Mutating a minibinder against competence protein ComFB

The target was competence protein ComFB from Bacilli, represented by this sequence: MAKPILKNVTEEIVLGLVRFLLQSPDYQTFCDCDDCQMTIASEALNNLPTYYVSSNDAREEAFIALKAPEQLEKINKRIITAIHTAGKKTNHKN

The starting design was a 63-residue minibinder: QSKKELLMQYRMDLELYIITELMKGEKSKEEVIDEGARILRKIYGMSPKEVEAILRVVRPELN

Predicted complex (target, then binder):
């Protein structure tokens, strides 16, 4: 019997994508510290709908829905915008 | 929290990153997969065996 969960799958996806994208060659000029990751993620998430689930089966269903090209384009647009509007250049201090 | 739950999350992260990069149309599938695998190892400290296990799940979704 698994412990009950409460997850916002949009939040999980955005946090993972922010972390990955900041490591990609396209974003090497941006800071990848935890504070910057959270700043970028919060900016993106405040412009995206939530997707709460309460089971691991529902979490997988939400992931399948949100990875559809139409949905993922919306998510990526908000993340890329957030990197450029709320992200900081490398060498920034906390 | 369990290892299975963490691997599911890392699979989600990798799969979405790969789809995102492929949608740009600037890199080959193998370049994006190699880059994503390196990022998994760097960010999450995964062993090569753990990364390969995730890739076995992710690669079929990309075809």

The binder's first two helices met the target around Phe20 and Gln23, and its first helix also lay along the target's Glu60, Phe63, Lys67 and Leu72. All structures and binding effects here are predictions, and experiments might show otherwise. Each mutant was built from and compared with the template, the best design up to that point. Residues belong to the binder unless identified as the target's.

The first mutant combined Glu5Thr and Met12Val in helix 1. Glu5 had grazed target Asn56 and Arg59, while Met12 rested against target Phe63. Once both mutations were made, the predicted interaction was badly undermined. Thr5 made no lasting contact, and Val12 still reached target Phe63. Both new residues are beta-branched and may have suited the helix poorly, but their effects were not separated.

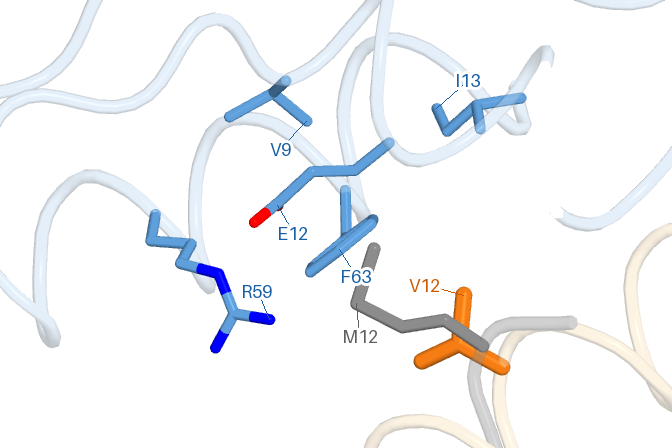
Met12Val near target Arg59 and Phe63, with the old side chain gray, the new one orange and target residues blue. Here and below, any dashes link polar atoms that lie close in one sampled model; the description keeps to bonds found in a majority of the models.

Tyr17Met replaced a helix 1 ring that lay against target Phe20, Leu21 and Ser24. In this variant, modelled binding was far weaker than in the template. Methionine touched only target Phe20, suggesting that a slender chain could not cover the same surface.

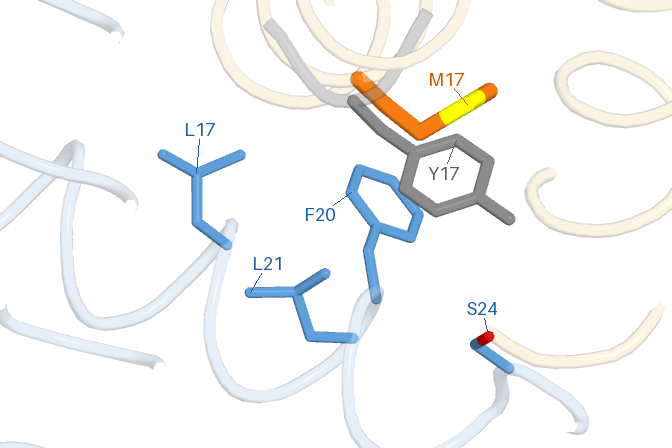
Tyr17Met beside target Phe20, Leu21 and Ser24.

Tyr17Val exchanged the same ring for a short, branched side chain. This variant's computed binding fell far below the template's. Valine likewise missed target Leu21 and Ser24, so hydrophobicity without tyrosine's reach seemed insufficient.

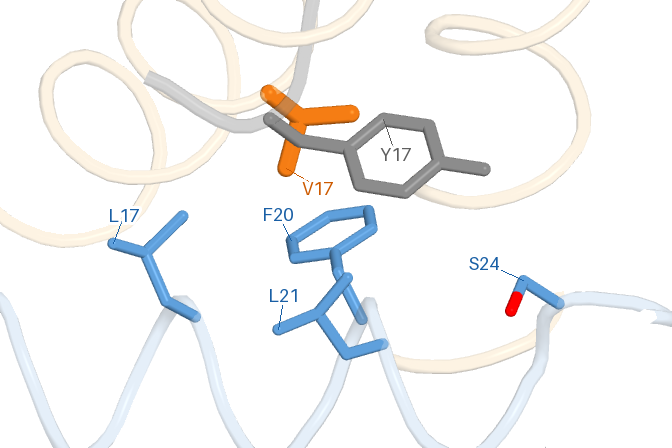
Tyr17Val beside target Phe20, Leu21 and Ser24.

Thr20Ser in helix 1 was paired with Glu26Ser in the following loop. Thr20 had hydrogen-bonded to target Asn76, and Glu26 sat near the like-charged target Asp26. With both made, the predicted interaction was roughly preserved, and the template stayed. Ser20 kept the hydrogen bond through its hydroxyl, while Ser26 had no stable contact. Any relief of repulsion may have been small or offset by lost packing.

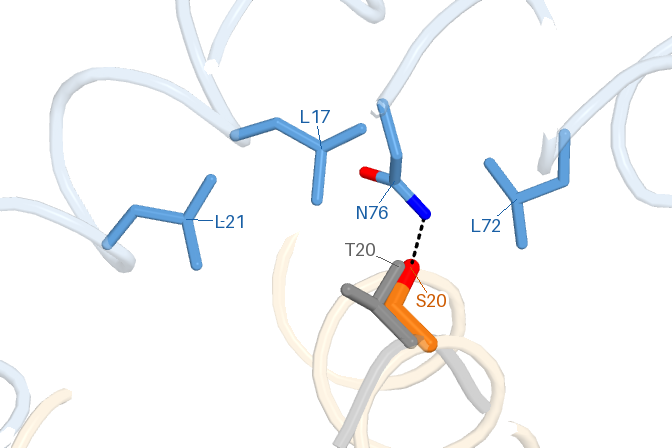
Thr20Ser near target Leu72 and Asn76.

Lys42Glu reversed the charge of a helix 2 residue that hydrogen-bonded to target Gln23. In this variant, binding was predicted to be weaker than in the template. Glu42 found no partner, and Ile43 and Tyr44 lost contacts with target Arg19, which suggested a loosening of this end of the helix.

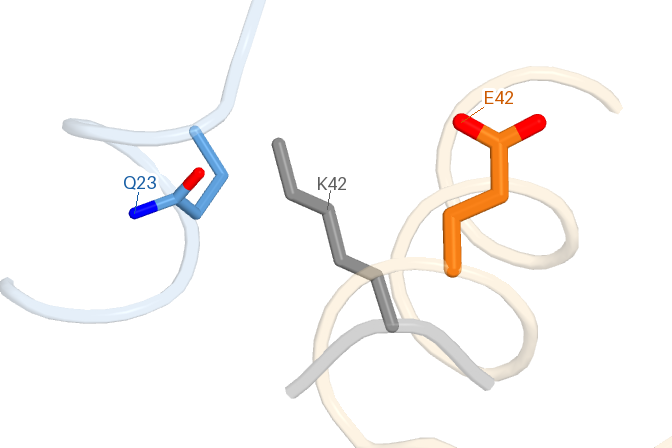
Lys42Glu beside target Gln23.

Met12Arg came together with Glu61Ser in helix 3. Met12 had leaned on target Phe63, and Glu61 formed a salt bridge with target Lys67. The variant outperformed the template in predicted binding and took its place. Ser61 gave up its bridge, but Arg12 kept the packing and paired with target Glu60, despite the nearby positive charge of target Arg59. Arginine's long stem and charged tip plausibly suited this mixed surface, though this mutant alone could not assign the credit.

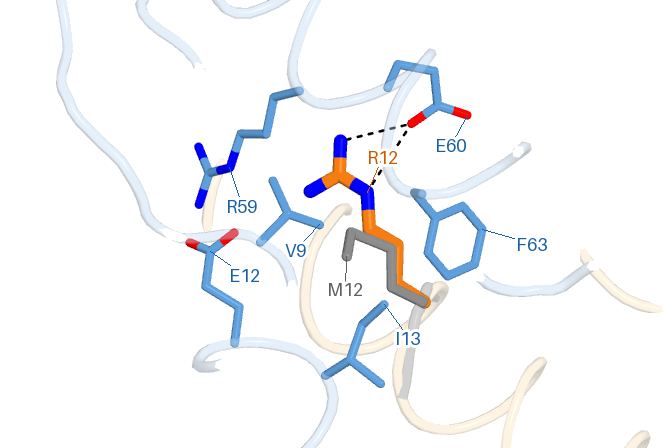
Met12Arg among target Arg59, Glu60 and Phe63.

Gly36Asn added a side chain where helix 2 just brushed target Phe20. Once it was made, the modelled interaction was severely weakened. Asn36 also hardly touched the ring, and Arg11 lost its salt bridge to target Glu60. The added bulk may have shifted the helices.

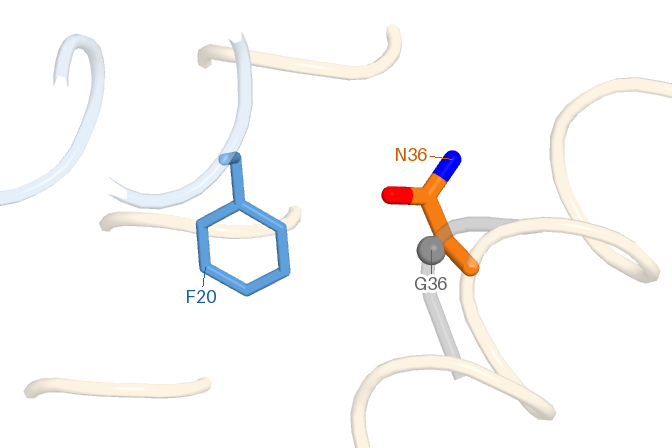
Gly36Asn beside target Phe20.

Met23His in helix 1 was combined with Ile39Val in helix 2. Met23 had contacted target Glu73, and Ile39 lay against target Phe20 and Gln23. In this variant, computed binding was much weaker than in the template. Val39 retained its partners, but His23 disengaged and Lys42 let go of target Gln23. Either mutation could have been responsible.

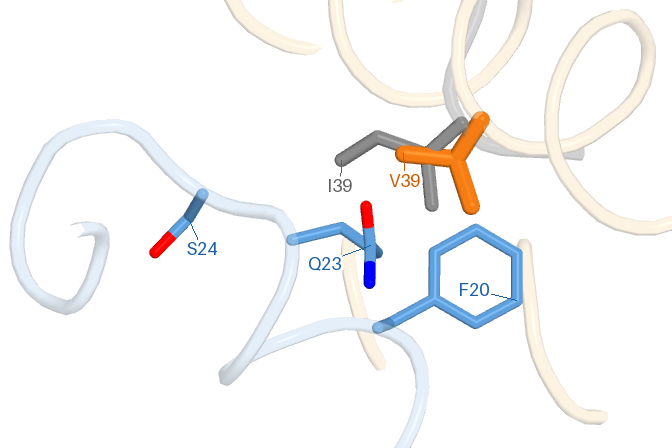
Ile39Val near target Phe20, Gln23 and Ser24.

Arg11His altered a helix 1 residue that was salt-bridged to target Glu60. The variant underperformed the template in predicted binding. Histidine made no steady contact, probably because it is shorter and mostly uncharged.

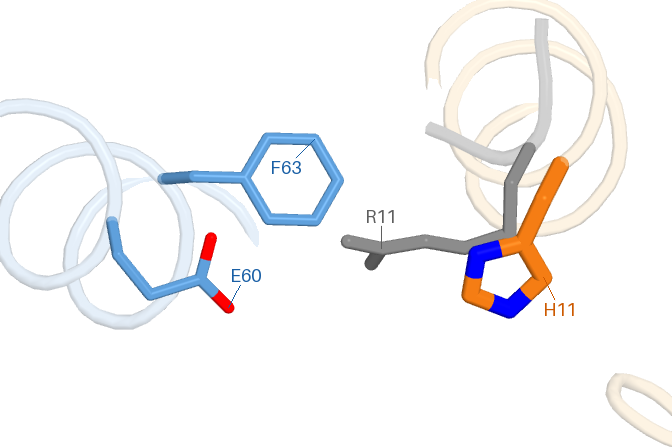
Arg11His near target Glu60 and Phe63.

Arg12Met restored methionine where arginine had engaged target Glu60 and Phe63, leaving Ser61 in place. Once it was made, the predicted interaction was undermined. The packing survived but the salt bridge did not. This isolated a benefit of Arg12, most likely its charge pairing.

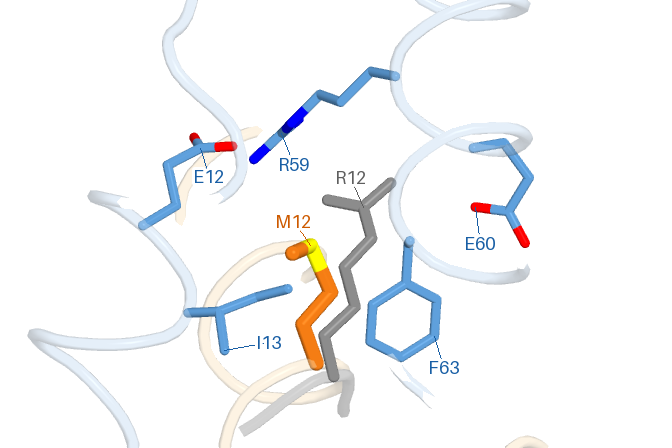
Arg12Met among target Arg59, Glu60 and Phe63.

Arg11Tyr put an aromatic ring in place of the other arginine paired with target Glu60. In this variant, modelled binding was weaker than in the template. Like histidine, tyrosine had no lasting partner, again pointing to a need for a long, positive side chain.

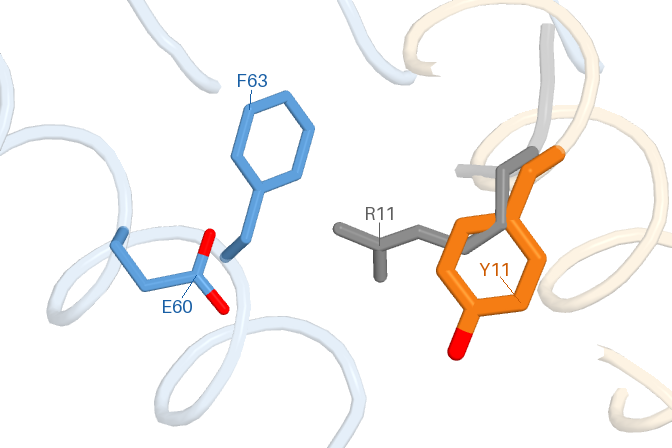
Arg11Tyr near target Glu60 and Phe63.

Leu16Ala shortened a helix 1 residue nestled among target Ile13, Leu17, Phe63, Lys67 and Leu72. The variant's computed binding surpassed the template's, and the mutation was carried forward. Ala16 touched only target Leu17, but Glu5 now met target Asn56, and Gln9 reached target Glu12 and hydrogen-bonded to target Arg59. The smaller residue may have let the helix settle more favorably, even though Thr20 lost its hydrogen bond to target Asn76.

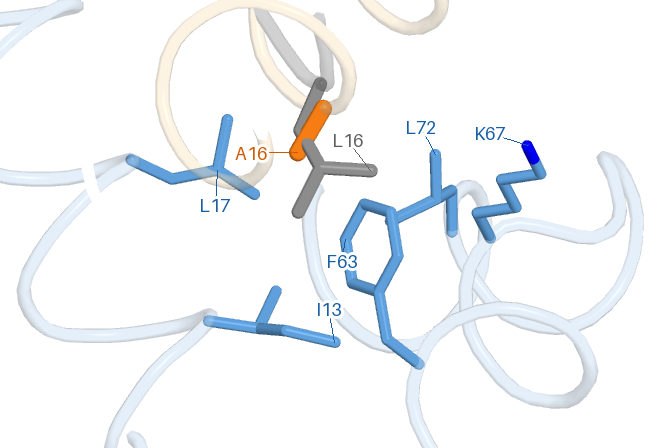
Leu16Ala among target Ile13, Leu17, Phe63, Lys67 and Leu72.

Ile39Trp enlarged a helix 2 side chain resting on target Phe20 and Gln23. Once it was made, the predicted interaction remained about as strong, and the template was kept. Tryptophan had the same partners, so the position apparently had room for bulk without rewarding it.

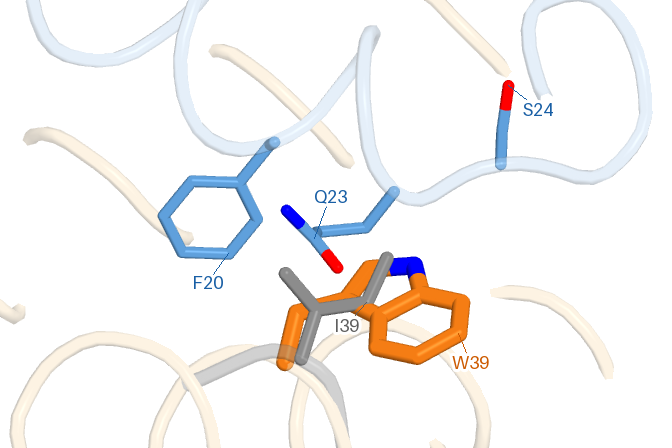
Ile39Trp near target Phe20, Gln23 and Ser24.

Leu40Ala trimmed the next residue, which also contacted target Phe20. In this variant, binding was predicted to be stronger, and it became the template. Ala40 still touched the ring and Tyr44 joined it, while the Ile43 backbone hydrogen-bonded to target Arg19 and Ala16 reached target Phe63. Removing bulk probably allowed a closer fit.

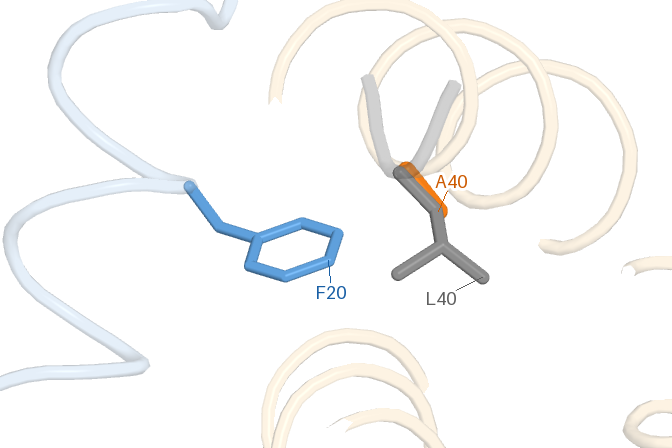
Leu40Ala beside target Phe20.

Ile19Leu reshaped a helix 1 side chain lying against target Lys67 and Leu72. The variant's modelled binding paralleled the template's, and the mutation was not adopted. Leucine made the same contacts, suggesting that either nonpolar shape would serve.

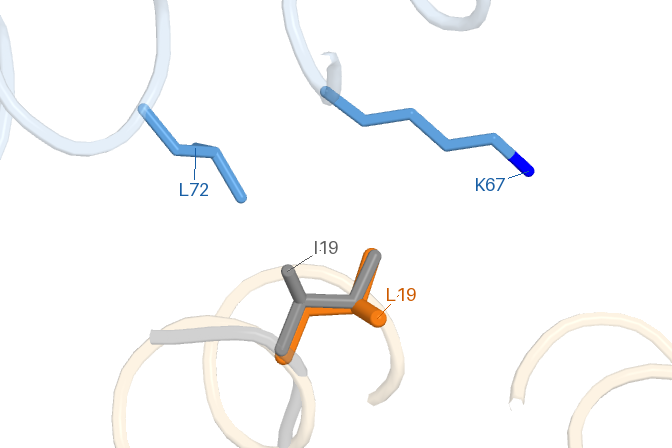
Ile19Leu beside target Lys67 and Leu72.

Leu14Glu introduced a charge where helix 1 touched target Phe20. Once it was made, the computed interaction was greatly weakened. Glu14 stayed against the ring, where a carboxylate would likely be costly to strip of water. Arg11 also lost its bridge to target Glu60.

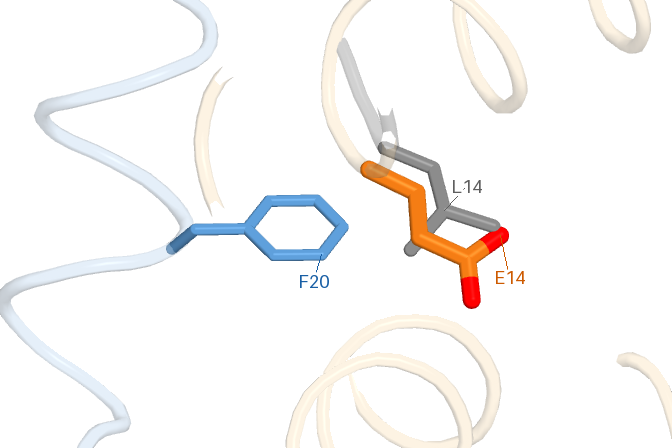
Leu14Glu beside target Phe20.

Met8Ser changed a helix 1 residue that only skimmed target Glu60. In this variant, predicted binding was about as strong as in the template, which was retained. Ser8 made no persistent contact, consistent with a peripheral position.

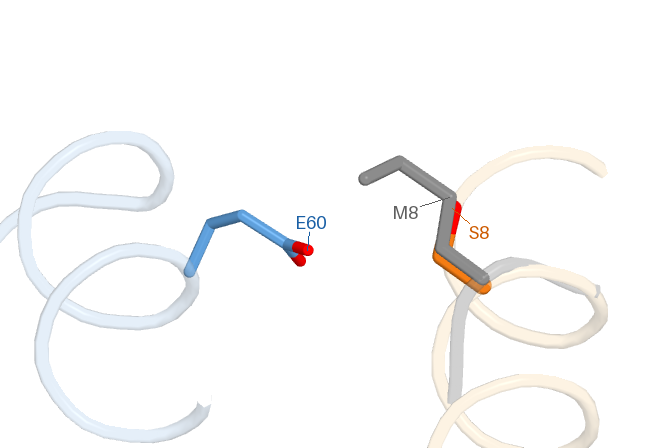
Met8Ser near target Glu60.

Ile19Asp placed an acid where isoleucine had met target Lys67 and Leu72. The variant's predicted binding trailed far behind the template's. Asp19 formed a salt bridge with target Lys67 but left target Leu72. The ion pair seemingly could not repay the lost nonpolar packing and aspartate's low helix propensity.

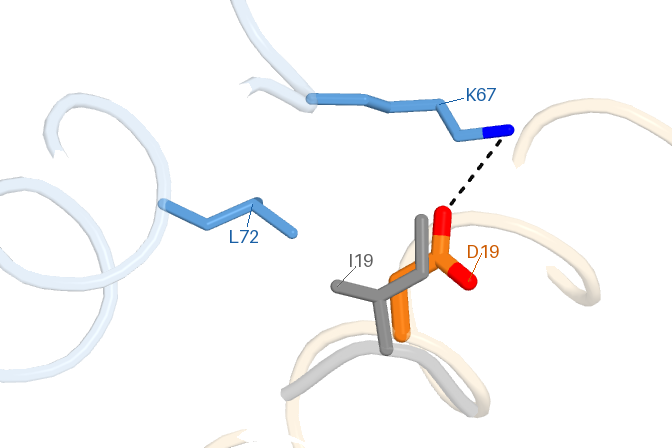
Ile19Asp beside target Lys67 and Leu72.

The best design overall carried Met12Arg, Leu16Ala, Leu40Ala and Glu61Ser. Its interface was confidently modelled, and its predicted binding was far better than that of the starting design. Its sequence was: QSKKELLMQYRRDLEAYIITELMKGEKSKEEVIDEGARIARKIYGMSPKEVEAILRVVRPSLN

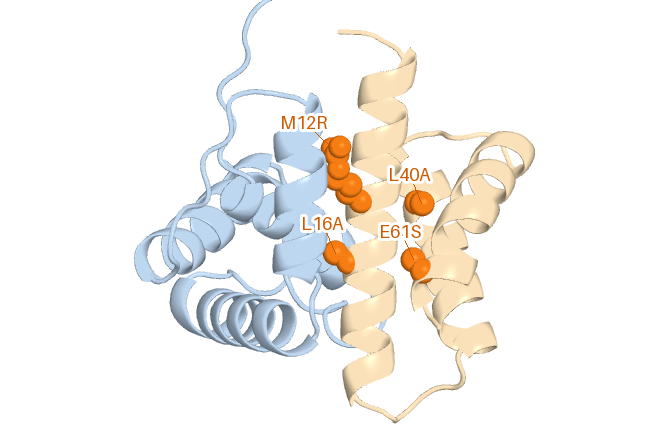
The final complex, with the target pale blue, the binder pale orange and the side chains that differ from the start as orange spheres.

Against this target, the predictions favored a binder that surrounded target Phe20 with nonpolar surface, using tyrosine at position 17, leucine at 14 and isoleucine or tryptophan at 39. They preferred arginines at 11 and 12 facing target Glu60, lysine at 42 near target Gln23, and isoleucine or leucine at 19 against target Leu72. Small residues also mattered: alanine at 16 and 40, and glycine at 36. The changes to avoid were acids at 14, 19 or 42, smaller nonaromatic side chains at 17, the loss of either arginine, and added bulk where the helices appeared to need a close approach.